Scientist: How does an antibody grip a surface where hydrophobic side chains lie among charged ones, so that covering the first risks stripping water from the second? That is the problem at this site on a bacterial methylated-DNA--[protein]-cysteine S-methyltransferase.

The target sequence is: MEIAPTLFQKRVYNFVRTIPKGKTMSYAQVAEAIGRPRAYRAVGNALNRNPYILEVPCHRVIRSDGSIGGFNSGTARKKTLLRAEGAI

The starting antibody Fv is: VH: QVQLVQSGAEVKKPGSSVKVSCKASGYRFSITSISWVRQAPGQGLEYLGIIFIFFDDTNYNEKFKGRVTITADKSTSTAYMELSSLRSEDTAVYYCARVFYSADETGGAEDVWGQGTMVTVSS VL: DVVMTQSPLSLPVTLGQPASISCRSSQSVPESFGLTQLYWFQQRPGQSPRRLIYEVSNRDSGVPDRFSGSGSGTDFTLKISRVEAEDVGVYYCMQADFFPPTFGQGTKLEIK

Backbone model:
């Protein structure tokens, strides 16, 4: 189905756009911040499907251990963006 | 129960500063935002600014930039708004409000408000 | 700043009759990632504002179903199907898609 994002995905995108340049959150922290603390995998899935690349800065969401995690344009691209922002 | 309790009314002279506190309870303060809104007597609502507490990240209405400072203390679950160089037109009730982004149906905007703090600026 | 213009500013209504409040924005209020950040607040006499409607048309918890919101683009409406005495107060629309969030001037609803 190639339709508009779900309400959950829209909530994730609207929250993640508020993460400042040079800052990061973990998937679990994002899940907690939107009132669904156990939904961290669903947060990851939403960000992987993000149709608003760079407008919604999904690259600023990383794993809780500090590792980069996935990205639509690949892990190397995500790392480059984070370094350019001073986040890593 | 989610609650925001503000400090008491203040009477100030022109040119001075005021700092209003907003103590949060009943929820996890650090992952939310607190915004500040004022209402002059008999007038509408005017937005001052917001703090995203997790990052200590603030954004101010340009009208008040340079005069308003918004801070938060995570250890006491308390947000503060300080307005400097006070003028008579700053006489208003000042509200704090929680901004919480929710994956459920409540959305993200000022869902809980403090009781308001009257600040009177007079010579 | 986006200017929000409410109409009417004063709204005397007979108990049990409908009420309608218009809110018009100076710029189109877009869907921010599929959501339109348009809100309605009620301020009863002597009280803090209370959120009634979020994201154009959704009622907050505990808000009676006689309240409904609608609209898109530049034109938004709050309706009360049957006004009750407890509905007296001032109603504000607010947009939050553009910073700073901005409020309409308020509509004072009174029982006549």

Colleague: Every structure and outcome we discuss is predicted, and none comes from a binding measurement. Numbering runs sequentially along each chain. Antibody residues are marked heavy or light, and the rest belong to the target.

Scientist: What does heavy F100L do in CDR-H3?

Colleague: The phenylalanine grazes target A33, I34 and G35. The mutant underperforms the starting design in silico. Leucine keeps only a faint contact with A33, although heavy T106 gains a backbone hydrogen bond to target R11. The smaller side chain probably cannot span the patch as the ring does.

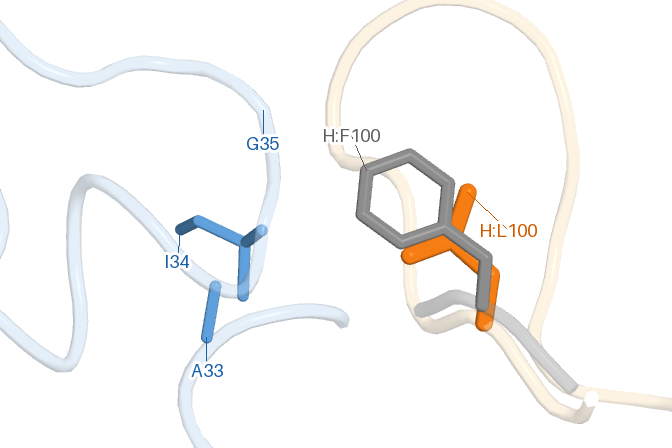
Heavy F100L beside target A33, I34 and G35, with the old side chain gray, the new one orange and target residues blue. Throughout, dashed lines are the polar contacts of just the one model drawn; the text counts only contacts that most of the models share.

Scientist: And heavy F52D, in CDR-H2?

Colleague: This ring rests against target F15 and T18. The mutant is a far poorer predicted binder than the start. It cannot be placed reliably on the target, so its contacts are unknown, but burying a charge beside F15 would plausibly be costly.

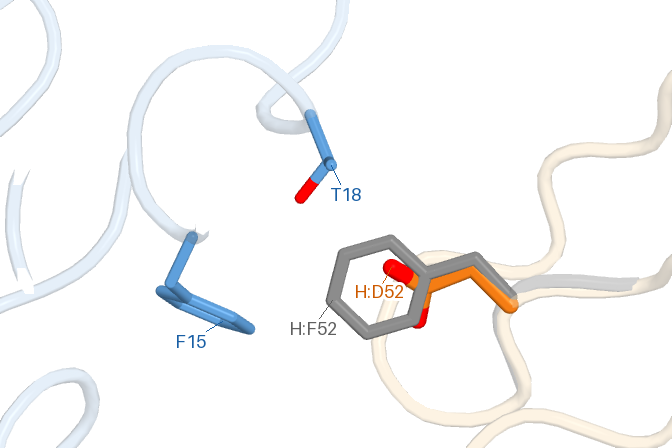
Heavy F52D laid onto the earlier design's pose, with target F15 and T18.

Scientist: What about heavy F52Q?

Colleague: It removes the same ring from target F15 and T18. This mutant outperforms the start in silico and becomes the best design so far. Glutamine hydrogen-bonds to T18, while heavy F55 loses its contact with target T24. A neutral amide seems to suit the threonine's hydroxyl without the penalty of a buried charge.

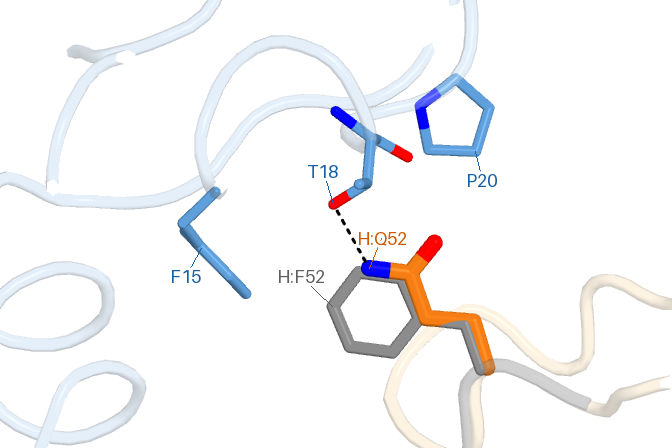
Heavy F52Q with target F15, T18 and P20.

Scientist: With that glutamine carried forward, how does heavy Y101R fare?

Colleague: The CDR-H3 tyrosine also lies against target F15 and T18. Predicted binding is about the same, so tyrosine stays. Arginine only skims N14, A33 and I34, and the contacts do not explain why losing the ring costs so little.

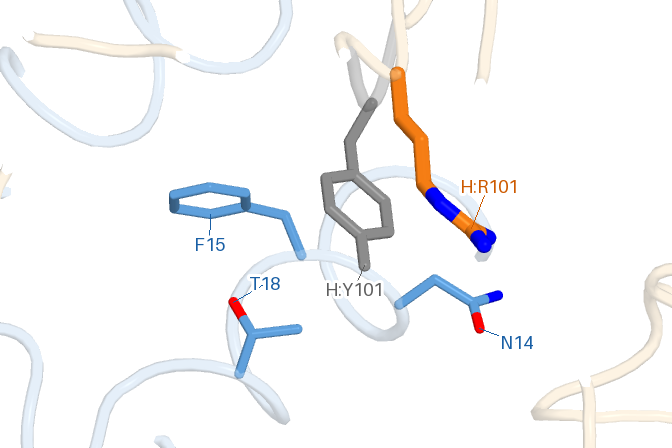
Heavy Y101R with target N14, F15 and T18.

Scientist: What happens with light F33Y, in CDR-L1?

Colleague: The phenylalanine nestles among target Y13, N14, R17, Y52, E55 and V56. In silico the mutant is level with the best design so far, and it is not kept. Tyrosine loses Y13 and N14 but holds the others, while light L35 picks up N14, perhaps compensating.

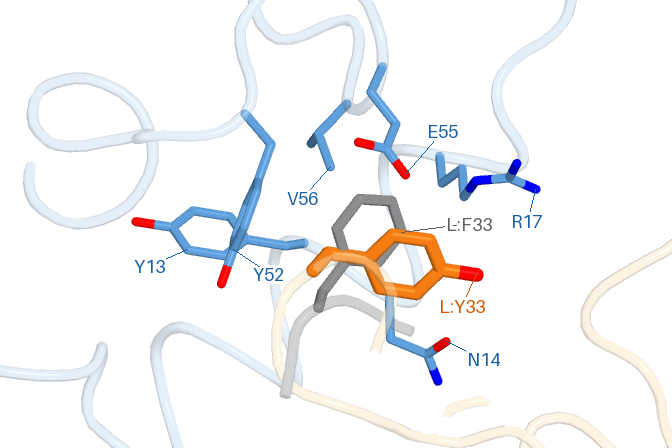
Light F33Y among target Y13, N14, R17, Y52, E55 and V56.

Scientist: And heavy T106Q, back in CDR-H3?

Colleague: Threonine just brushes target R11. The prediction hardly moves, and threonine remains. Glutamine finds no lasting contact, so its extra length apparently goes unused.

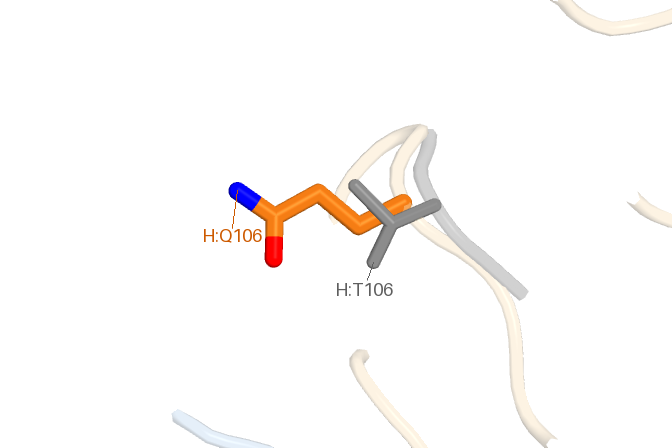
Heavy T106Q, with no target residue close enough to draw.

Scientist: How about heavy F100D?

Colleague: In the best design so far, the ring sits against target G35. The mutant underperforms in silico by a wide margin. Aspartate makes no stable contact, and heavy A103 loses its packing against target F8 and I34. That suggests the ring also helps seat the neighbouring stretch of loop.

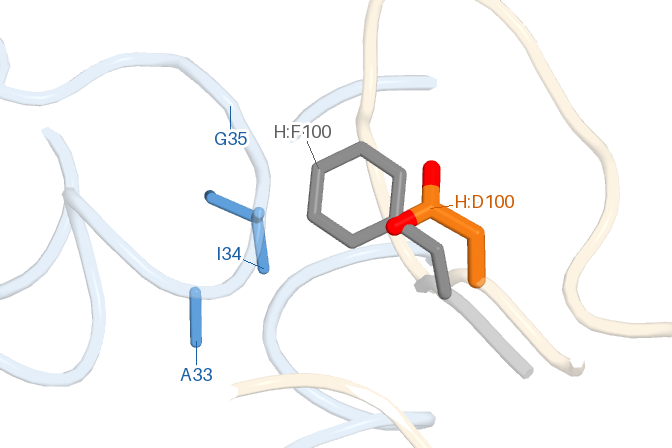
Heavy F100D with target A33, I34 and G35.

Scientist: What does heavy G107E do?

Colleague: This CDR-H3 glycine has only a glancing contact with target R11. The mutant is a poorer predicted binder. Despite its opposite charge, glutamate forms no steady pairing with R11 or anything else on the target. The loop may need glycine's small size or backbone freedom here.

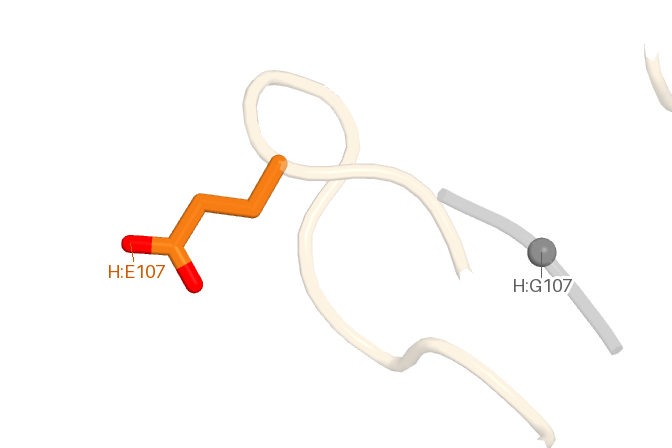
Heavy G107E, with the old binder laid onto the new pose and no target residue near enough to draw.

Scientist: And heavy D104S, in the same loop?

Colleague: The aspartate has a backbone hydrogen bond to target R11. The mutant performs comparably in silico and is set aside. Serine only grazes L7 and R11, but heavy A103 now leans on R11, which may offset the lost bond.

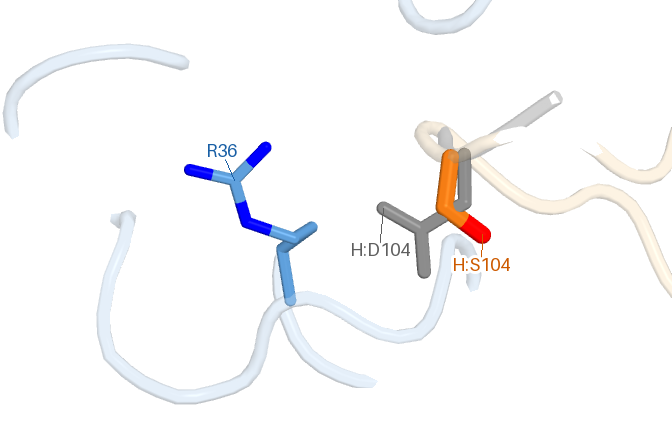
Heavy D104S with target R36.

Scientist: What comes of heavy Y101F?

Colleague: The tyrosine on target F15 and T18 loses just its hydroxyl. Predicted binding is essentially unchanged, so tyrosine is retained. Phenylalanine covers N14, F15 and T18, implying that the hydroxyl contributes little.

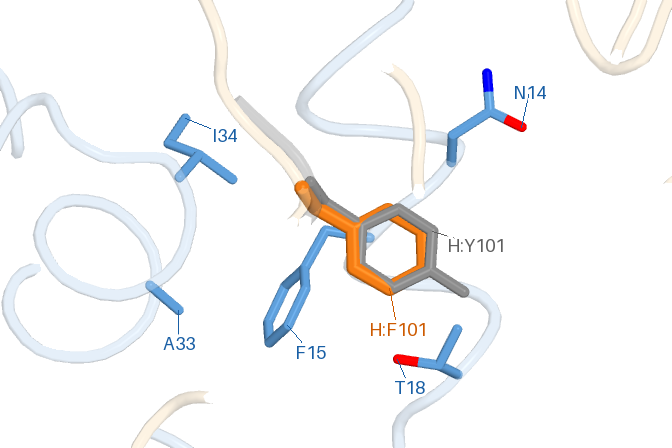
Heavy Y101F with target N14, F15, T18, A33 and I34.

Scientist: How does heavy A103D fare?

Colleague: The alanine tucks against target F8 and I34, and its backbone hydrogen-bonds to that of I34. The mutant underperforms in silico. Aspartate keeps that bond, contacts F8, R11 and R36, and forms a salt bridge with R36, while heavy F100 gains target A33. However, this position no longer packs against I34. Desolvating a carboxylate beside hydrophobic residues probably costs more than the salt bridge returns.

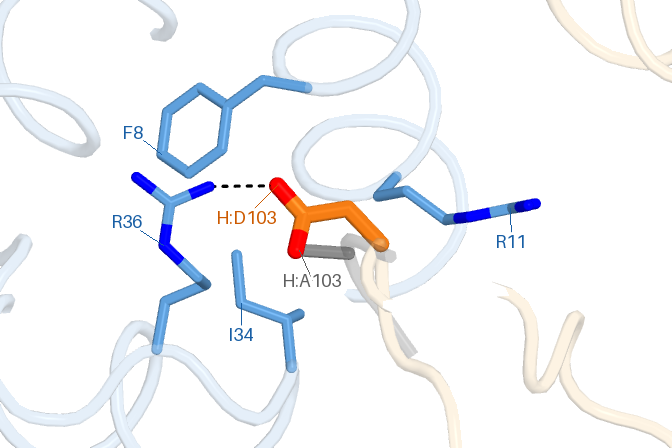
Heavy A103D with target F8, R11, I34 and R36.

Scientist: And the framework mutation light Y54F?

Colleague: The tyrosine scarcely reaches target R11. The mutant is an equivalent predicted binder and is not adopted. Phenylalanine makes the same marginal contact, so this hydroxyl also looks dispensable.

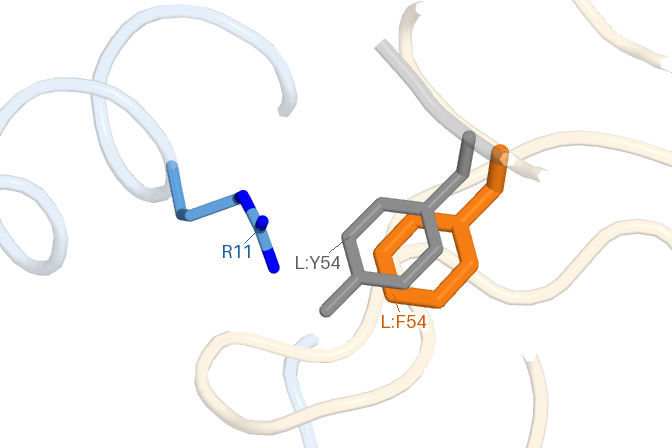
Light Y54F with target R11.

Scientist: What about light S32K, in CDR-L1?

Colleague: In the best design so far, the serine lightly touches target N14 and R17. The mutant is a better predicted binder, and lysine is carried forward. It just reaches target E55, and light L35 gains contact with N14. Attraction to the glutamate or a better-seated loop could be responsible, though no salt bridge appears.

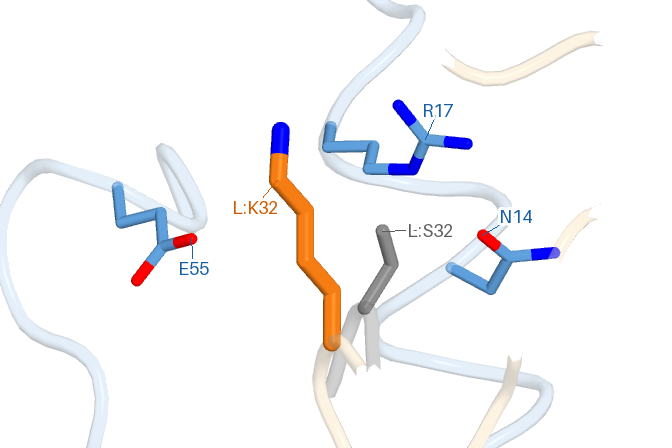
Light S32K with target N14, R17 and E55.

Scientist: What does heavy T106Q do on this new background?

Colleague: Threonine still skims target R11. The mutant roughly ties with the best design so far in silico and is left out. Glutamine again has no steady partner, so the light-chain mutation seems not to alter its prospects.

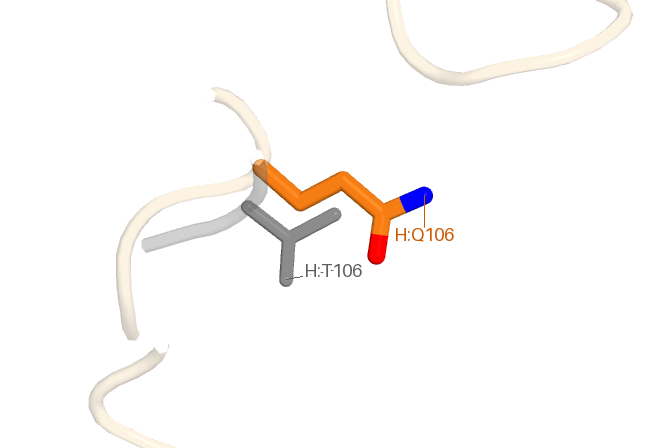
Heavy T106Q, with no target residue within drawing range.

Scientist: And heavy R28T, in CDR-H1?

Colleague: Arginine lies against target E32 and forms a salt bridge with it. Predicted binding stays about level, and arginine is kept. Threonine hardly reaches E32, so the bridge may be worth little, as is common where water competes for both charges.

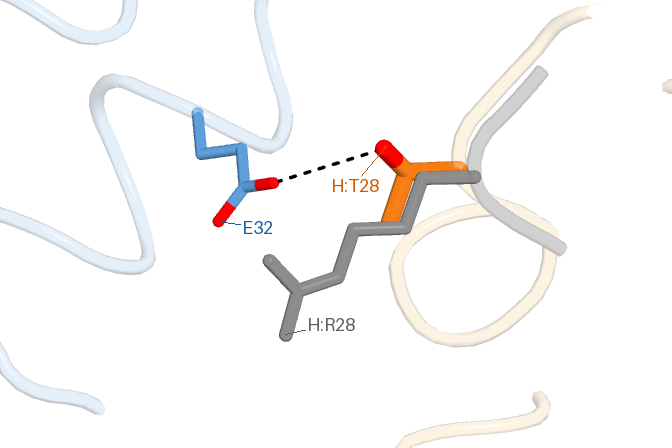
Heavy R28T with target E32.

Scientist: How about heavy E105S?

Colleague: This CDR-H3 glutamate sits at the fringe of target R11. The mutation makes no clear difference in silico and is dropped. Serine touches R11 just as faintly, suggesting that the charge does little here.

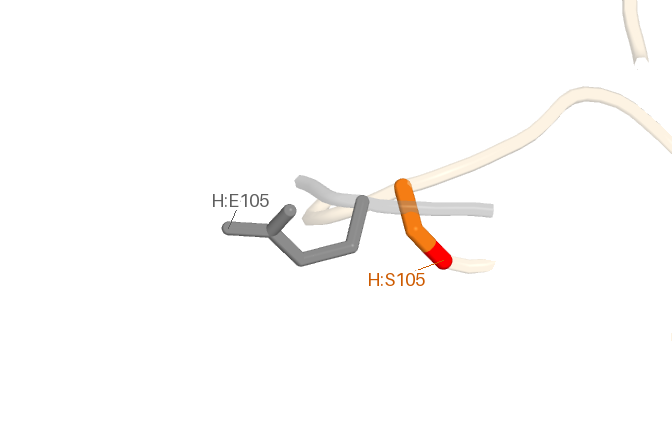
Heavy E105S, with no target residue close enough to show.

Scientist: What happens with heavy F100K?

Colleague: The ring now rests on target I34 and G35. The mutant is a poorer predicted binder. Lysine makes no persistent contact. Elsewhere, light K32 and light F33 gain backbone hydrogen bonds to target N14, while light K32 nears the like charge of target R17. As with leucine and aspartate, losing the broad ring is the likeliest cause.

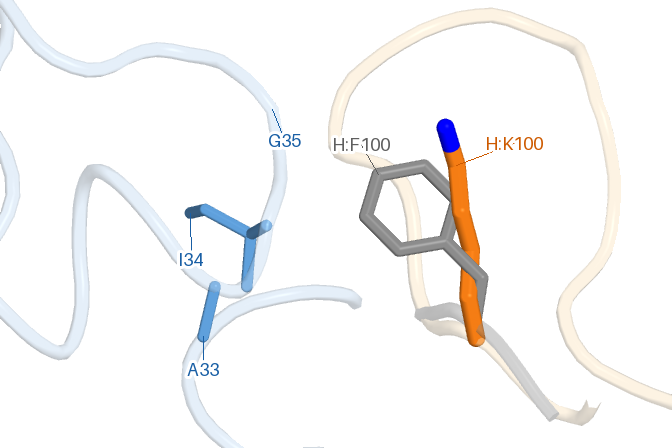
Heavy F100K with target A33, I34 and G35.

Scientist: And heavy T106G?

Colleague: The threonine has only its slight contact with target R11. This mutant outperforms the best design so far in silico, and glycine is kept. It brushes R11 much as before, so that contact does not explain the gain. Since glutamine changes little here, glycine may help by letting the backbone relax.

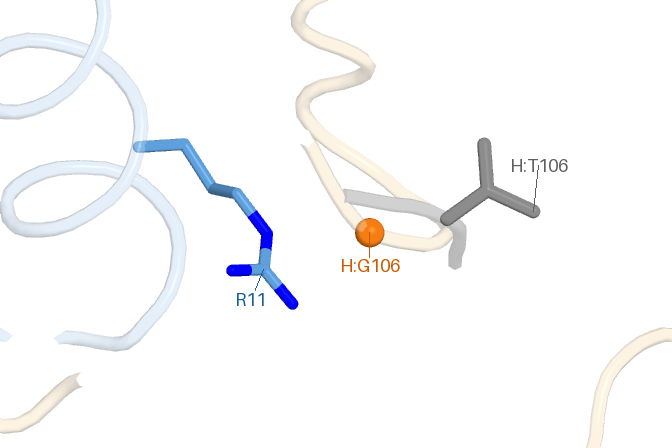
Heavy T106G with target R11.

Scientist: Which design comes out best overall?

Colleague: The one combining heavy F52Q, light S32K and heavy T106G. It is a far better predicted binder than the start, with a confidently modelled interface.

Its sequence is: VH: QVQLVQSGAEVKKPGSSVKVSCKASGYRFSITSISWVRQAPGQGLEYLGIIQIFFDDTNYNEKFKGRVTITADKSTSTAYMELSSLRSEDTAVYYCARVFYSADEGGGAEDVWGQGTMVTVSS VL: DVVMTQSPLSLPVTLGQPASISCRSSQSVPEKFGLTQLYWFQQRPGQSPRRLIYEVSNRDSGVPDRFSGSGSGTDFTLKISRVEAEDVGVYYCMQADFFPPTFGQGTKLEIK

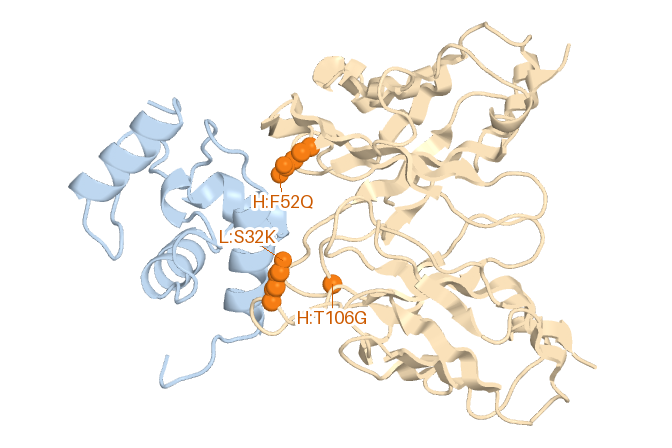
The whole final complex, with the target pale blue, the binder pale orange and the side chains that differ from the start as orange spheres.

Scientist: So what does this target want from a binder?

Colleague: The predictions favor an aromatic ring at heavy 100 over target I34 and G35, with a small nonpolar residue at heavy 103 against F8 and I34. They prefer a neutral hydrogen-bonding side chain at heavy 52 for target T18, lysine at light 32 near target E55, and glycine at heavy 106 and 107.

Light 33 makes broad contact as either phenylalanine or tyrosine, while heavy 28, 101, 104 and 105 and light 54 tolerate the replacements tried. In the model, heavy I31 also covers target E32 and A33, heavy F54 and heavy F55 cover the patch around target M25, and light E55 pairs with target R11, though no mutant tests their worth.

The predictions argue against aspartate at heavy 52, 100 or 103, leucine or lysine at heavy 100, and glutamate at heavy 107. An arginine nearby on the target is not reason enough to add an acid, especially where it would displace hydrophobic packing.